# Side-chain changes in a minibinder against a fungal cyclin-dependent kinases regulatory subunit

The site on this cyclin-dependent kinases regulatory subunit, from Fungi incertae sedis, mixes aromatic and aliphatic side chains on β-strands with loops bearing acidic groups. A helical binder must cover the nonpolar surface while accommodating the polar groups around it. All structures and binding effects here are computational judgments of a modelled interface, not measurements.

Target: MHAFILLLEIFGGKVDPGTMSHVPITQRKQLQNDILEYRDSIVYSDKYTDDYFEYRHVILPKPLAKYVLTDRLMTDEEWRGIGIQQSLGWEHYMIHAPEPHVIMFRREKNYTEKYLMMRKGKQTINVQ

Starting design, 85 residues: QDEADRLAGIVYFYSLLPRARQAARRGDRKRALYLAKQALRSAAEAFGGNAEYYYDRVRYLAEEARFPEEDREEIERFIEELRQQ

Predicted structure:
């Protein structure tokens, strides 16, 4: 089961399409077209973990790479706004300086378990 | 394909760093140093002219995880060995 679907239930069932507010107004139409053409070319890595976090990285195709911020981390809304599609909780936590179009994500390791436990807690409140 | 292979190389390198940090925090110096050197070797093999950036990532790991000075010196010696290949 894809954790993305479970997280949608917590957040009202909608995938946040992000924002283009970091992109000059004159480029936003082109970005919309580039997302339509190149979204399926985004490559999503497998995950790896440490004690506290899980990690996943993506590589953007060149036509989308030009919209990446290189002087600060992108917000959740900003990286969704350039076409990256993944479940809730992922944060852009480090700029990969040699290739900034490689976007480095991490998320609290038990994020989806925490969501499932919250869901079970709601259901068990009325058991007794 | 070509981007997926490149991303896999980047992911492999970065996946070794948390393991090295964990080993160091558990007091397993030999495993921590081994994993750090494995990360250095993977960077030399995968990243060509960009390998120096990744060597710096391993240096920062060794400092943050408080590798003993002799182990940090071994990291520098291994980097120099990799540069000569």
């Amino acid at each position: 089961m894809h954790a993305f679907i479970l997280l949608l239930e917590i957040f009202g069932g909608k995938v946040d399409p992000g924002t283009m507010s970091h992109v000059p107004i004159t480029q936003r139409k082109q970005l919309q077209n580039d997302i339509l053409e190149y979204r399926d070319s985004i490559v999503y890595s497998d995950k790896y973990t440490d004690d506290y976090f899980e990690y996943r990285h993506v590589i953007l195709p060149k036509p989308l790479a030009k919209y990446v911020l290189t002087d600060r981390l992108m917000t959740d809304e900003e990286w969704r706004g350039i076409g990256i599609q993944q479940s809730l909780g992922w944060e852009h936590y480090m700029i990969h300086a040699p290739e900034p179009h490689v976007i480095m994500f991490r998320r609290e390791k038990n994020y989806t378990e925490k969501y499932l436990m919250m869901r079970k807690g709601k259901q068990t409140i009325n058991v007794q | 394909q070509d981007e997926a292979d490149r991303l896999a190389g980047i992911v492999y390198f970065y996946s070794l760093l948390p393991r090295a940090r964990q080993a160091a925090r558990r007091g397993d110096r030999k495993r921590a140093l081994y994993l750090a050197k494995q990360a250095l070797r993977s960077a030399a093999e995968a990243f060509g002219g960009n390998a120096e950036y990744y060597y710096d990532r391993v240096r920062y790991l060794a400092e943050e995880a408080r590798f003993p000075e002799e182990d940090r010196e071994e990291i520098e010696r291994f980097i120099e060995e990799l540069r000569q290949q």

Each variant is made from, and compared with, the best design so far, called the incumbent. Residues belong to the binder unless marked as the target's.

## 1. P18V

P18, in helix 1, rests against target D50. The P18V variant is predicted to bind far more strongly and becomes the incumbent. V18 keeps that contact and adds target Y48 and Y55, while Q22 shifts its hydrogen bond to the backbone of target D51. Valine probably fits the tyrosines well, and it restores a helical backbone NH that proline lacks.

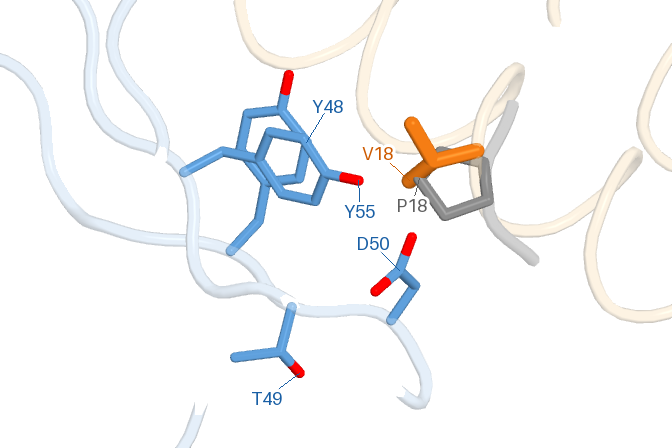
P18V beside target Y48, D50 and Y55, with the old side chain gray, the new one orange and target residues blue. The close-ups each come from a single predicted structure, whose polar contacts are dashed; the discussion ignores those that don't recur across predictions.

## 2. E3Y, A4E, L7E, I10E

In helix 1, E3 touches target I59, A4 grazes target V43, L7 contacts target V43, S45, H57, V58 and I59, and I10 meets target H96 and V102. There is reason to expect that these changes make binding much weaker. No reliable bound arrangement emerges. Burying carboxylates at positions 7 and 10 is a plausible cause, though neither change is isolated.

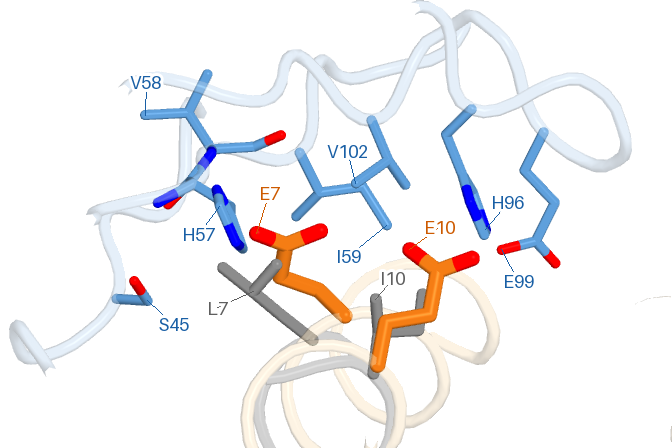
L7E and I10E, laid onto the earlier pose, near target H57, I59 and V102.

## 3. Q22Y

Q22 lies against target D50 and D51, hydrogen-bonding to the latter's backbone. Q22Y is predicted to make the design bind far worse. Y22 touches only target D51 and forms no hydrogen bond, suggesting that this acidic loop suits a flexible amide better than a bulky ring.

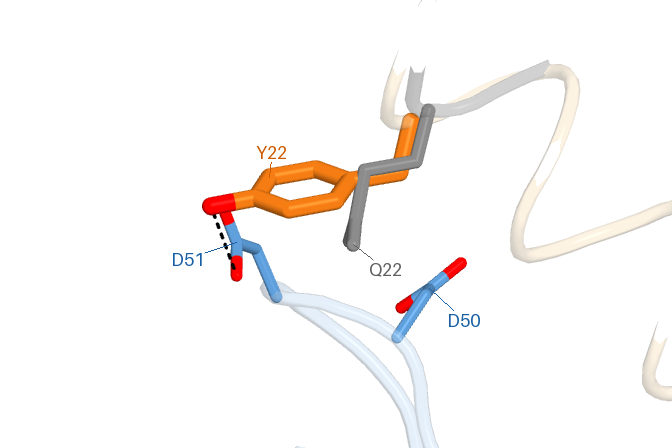
Q22Y beside target D50 and D51.

## 4. V18L, Y53F

V18 contacts target Y48, D50 and Y55; Y53, in helix 3, covers target A97 and P98. The computed binding verdict is strongly unfavorable. L18 keeps the same partners, but F53 loses target A97 and Q22 loses its bond to the target backbone. Leucine may displace the loop, although either change could be responsible.

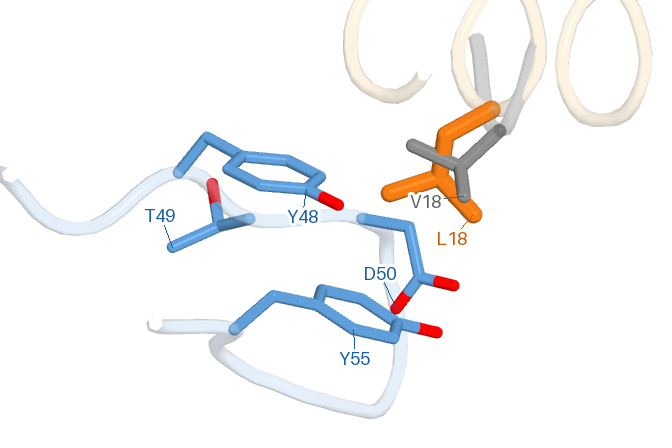
V18L among target Y48, D50 and Y55.

## 5. L7N

L7 spans target V43, S45 and the strand from H57 to I59. From what the model says, L7N likely diminishes binding greatly. N7 retains only target I59, which E3 no longer touches. A polar amide seems a poor substitute for leucine's hydrocarbon here.

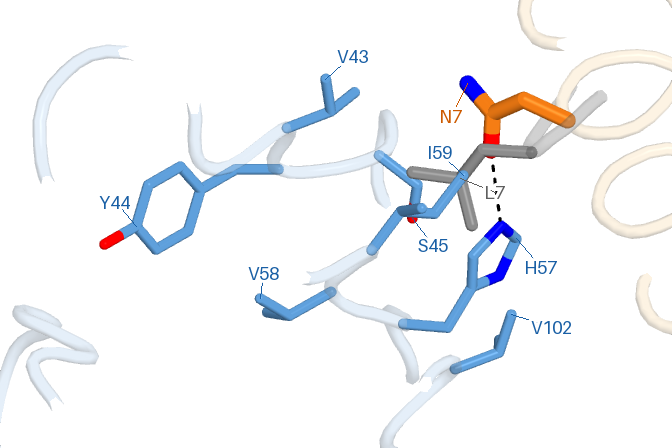
L7N near target V43, S45, H57 and I59.

## 6. L7S

Serine now replaces the same leucine, with its contacts from target V43 to I59. L7S appears detrimental to predicted binding. S7 also reaches only target I59, probably being too short and polar to cover the patch.

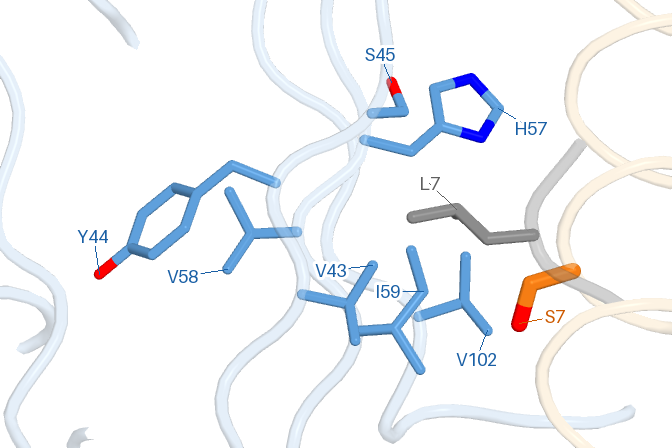
L7S near target V43, S45, H57 and I59.

## 7. L33V, Y53W

L33, in helix 2, has no persistent target contact, while Y53 lies on target A97 and P98. Set against the incumbent, this variant is a stronger predicted binder and replaces it. W53 adds target H96, and V33 stays off the interface. The larger indole plausibly covers the loop better, but its effect is not separated from that of L33V.

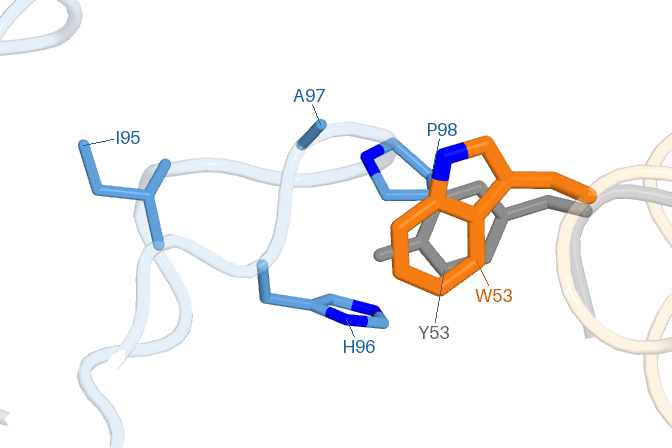
Y53W beside target H96, A97 and P98.

## 8. E3W, Y14F, Q22N, R26H

E3 touches target I59. Y14 contacts target M94, H96 and M104, hydrogen-bonding to the histidine. Q22 bonds to the backbone of target D51, with which R26 forms a salt bridge. Binding is expected to be neither stronger nor weaker, so the incumbent stays. W3 adds target H101, F14 trades target H96 for Y48, and N22 and H26 both hydrogen-bond to target D51. R21 gains a salt bridge to target D50. Gains and losses may cancel.

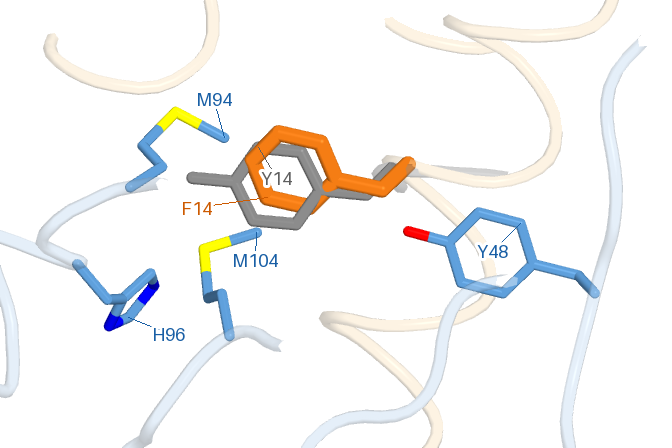
Y14F among target Y48, M94, H96 and M104.

## 9. A4G

A4 only brushes target V43. With A4G, the design is predicted to bind no differently, and the change is not kept. G4 remains just as peripheral, so the methyl group probably contributes little.

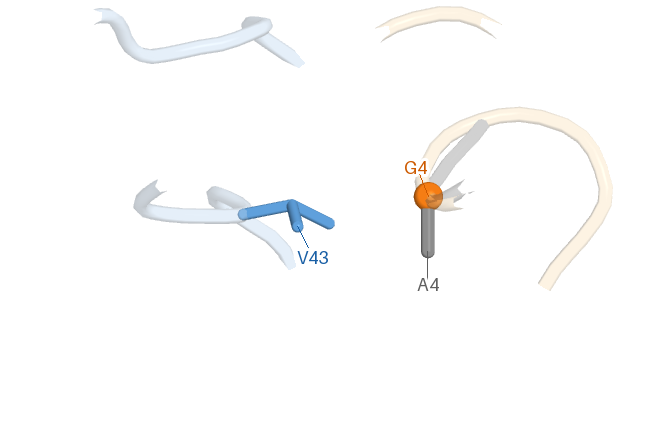
A4G near target V43.

## 10. I10L, Y14F

I10 contacts target H96 and V102; Y14 meets both target methionines, M94 and M104, and bonds to target H96. The modelled binding verdict is unfavorable. L10 keeps its partners, but F14 loses target M94 and H96 and gains target Y48 and H57. L7 also loses target V58. Together the changes may seat helix 1 less well.

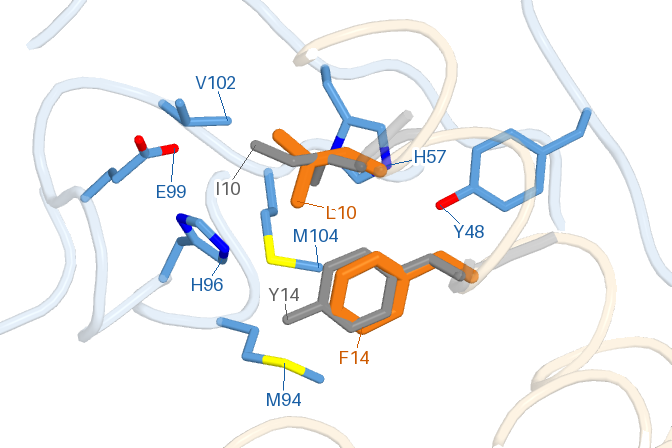
I10L and Y14F near target M94, H96, V102 and M104.

## 11. L7I, S15V

L7 covers the patch around target V43 and H57, and S15 touches target Y48. According to the model, this pair likely diminishes binding. V15 keeps its partner, but I7 reaches only target I59, and V11 loses target Y48. Position 7 may need leucine's shape as well as its hydrophobicity, though S15V could contribute.

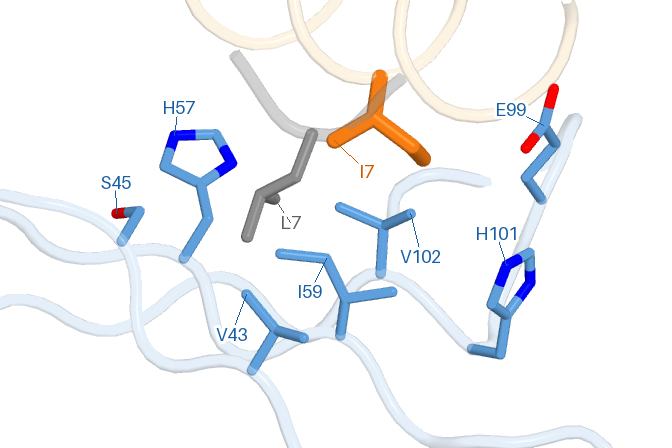
L7I near target V43, H57 and I59.

## 12. V11T, L17I, Q22V, E64L

V11 contacts target Y48 and H57, and Q22 bonds to the backbone of target D51; L17 and E64 lack lasting contacts. The combination appears highly detrimental to predicted binding. T11 hydrogen-bonds to target H57 but leaves Y48, V22 loses the backbone bond, and L7 loses target H57 and V58. I17 and L64 remain off the interface. Exchanging polar and nonpolar character at positions 11 and 22 may explain the loss.

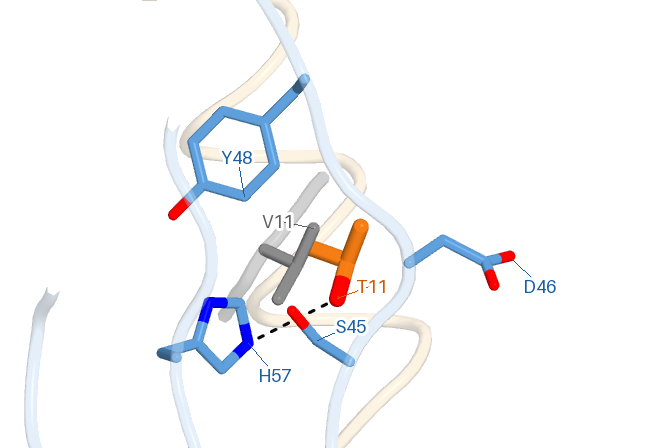
V11T near target Y48 and H57.

## 13. D5E, Y14F, R57Q, E69P

Of these residues, only Y14 steadily engages the target, at M94, H96 and M104. The variant is a stronger predicted binder and becomes the incumbent. F14 keeps both methionines without the hydrogen bond, W53 gains target M94, and Q57 grazes it. E5 and P69 make no stable contact. Nonpolar enclosure of target M94 may help, but Y14F also appears in neutral and weaker variants and cannot take the credit alone.

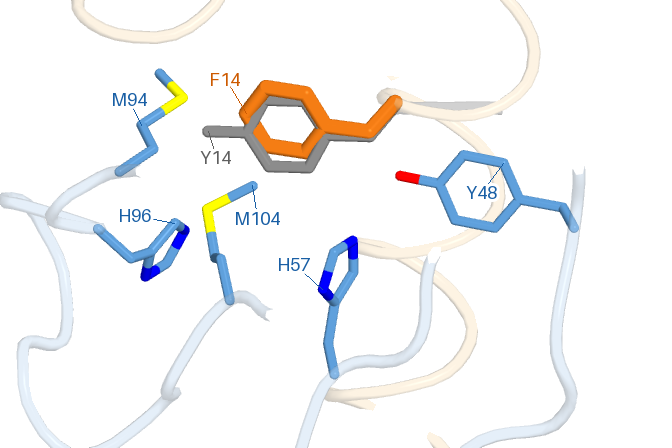
Y14F near target M94, H96 and M104.

## 14. V11I, F14Y, V18L, R26Q

V11 contacts target Y48 and H57, F14 the two target methionines, and V18 target Y48 and Y55; R26 pairs with target D51. These changes are expected to make binding much weaker. I11 adds target S45, Y14 regains its bond to target H96, and L18 adds target D50. However, Q26 forfeits the salt bridge and W53 loses target M94. Q22 loses its backbone bond, as in the earlier V18L variant, again suggesting that leucine disturbs the loop.

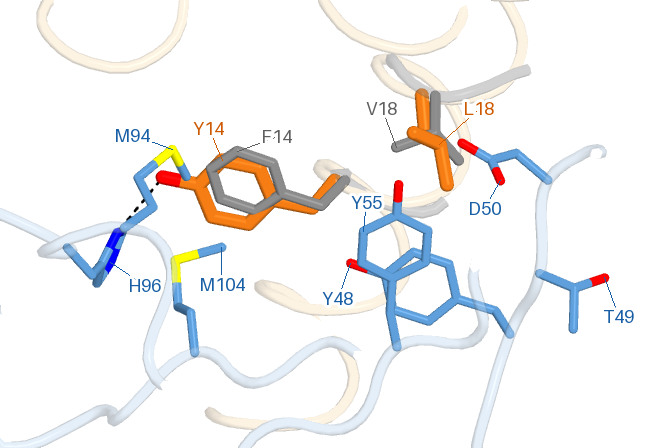
F14Y and V18L near target Y48, Y55, M94 and H96.

## 15. F14V, W53E

F14 contacts target M94 and M104, while W53 spans target M94 and H96 to P98. The pair is predicted to make the design bind far worse. The model finds no dependable placement for the binder, probably because both rings around target M94 are gone and a charge replaces one.

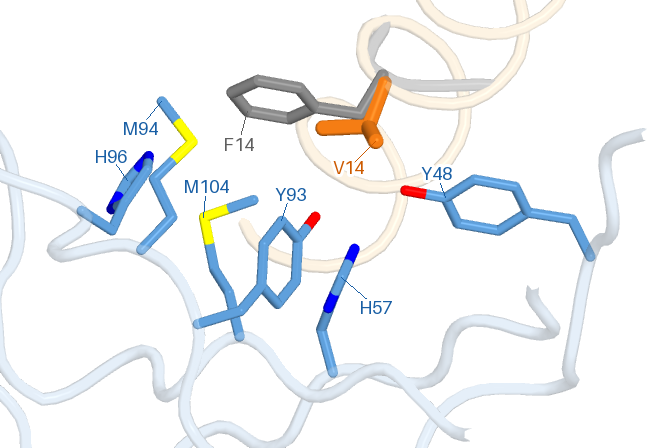
F14V, laid onto the earlier pose, near target M94 and M104.

## 16. V18F

V18 sits against target Y48 and Y55. The computed binding verdict on V18F is unfavorable. F18 keeps both partners, and R21 gains a salt bridge to target D50, while V11 loses target H57. The contacts do not clearly explain the decline; the ring may be too large.

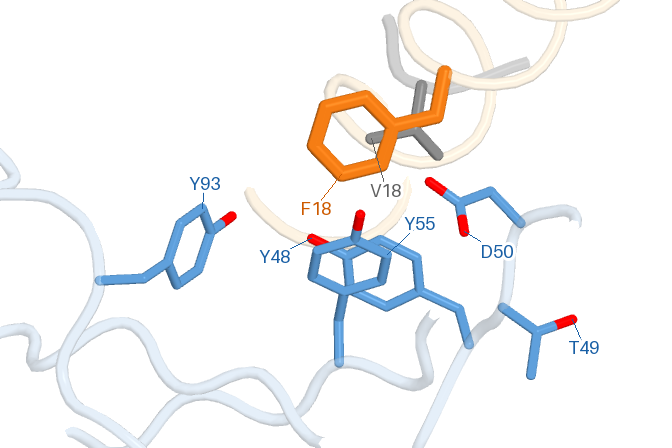
V18F beside target Y48 and Y55.

## The final design

Variant 13 is the best overall, carrying D5E, Y14F, P18V, L33V, Y53W, R57Q and E69P. Its interface is confidently modelled, and its predicted binding far exceeds the starting design's.

Final sequence: QDEAERLAGIVYFFSLLVRARQAARRGDRKRAVYLAKQALRSAAEAFGGNAEWYYDQVRYLAEEARFPPEDREEIERFIEELRQQ

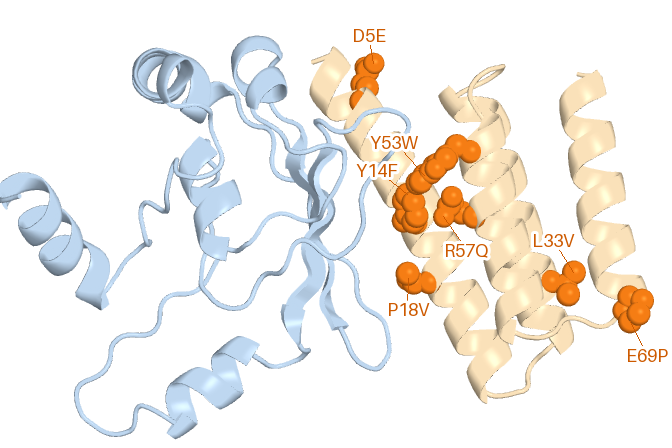
The final complex, with the target pale blue, the binder pale orange and side chains that differ from the start as orange spheres.

## What the target wants

The predictions favor a nonpolar stripe along helix 1: leucine at 7 against target V43 and H57 to I59, and compact valine at 18 against target Y48 and Y55. Evidence from combined changes also supports I10 and V11, an aromatic ring at 14 over the target methionines, and tryptophan at 53 along target M94 to P98. At target D51, the predictions favor a hydrogen-bonding amide at 22, with R26 supplying a complementary charge.

They disfavor polar residues at 7, proline or side chains larger than valine at 18, tyrosine at 22, and acidic groups on the nonpolar contact face.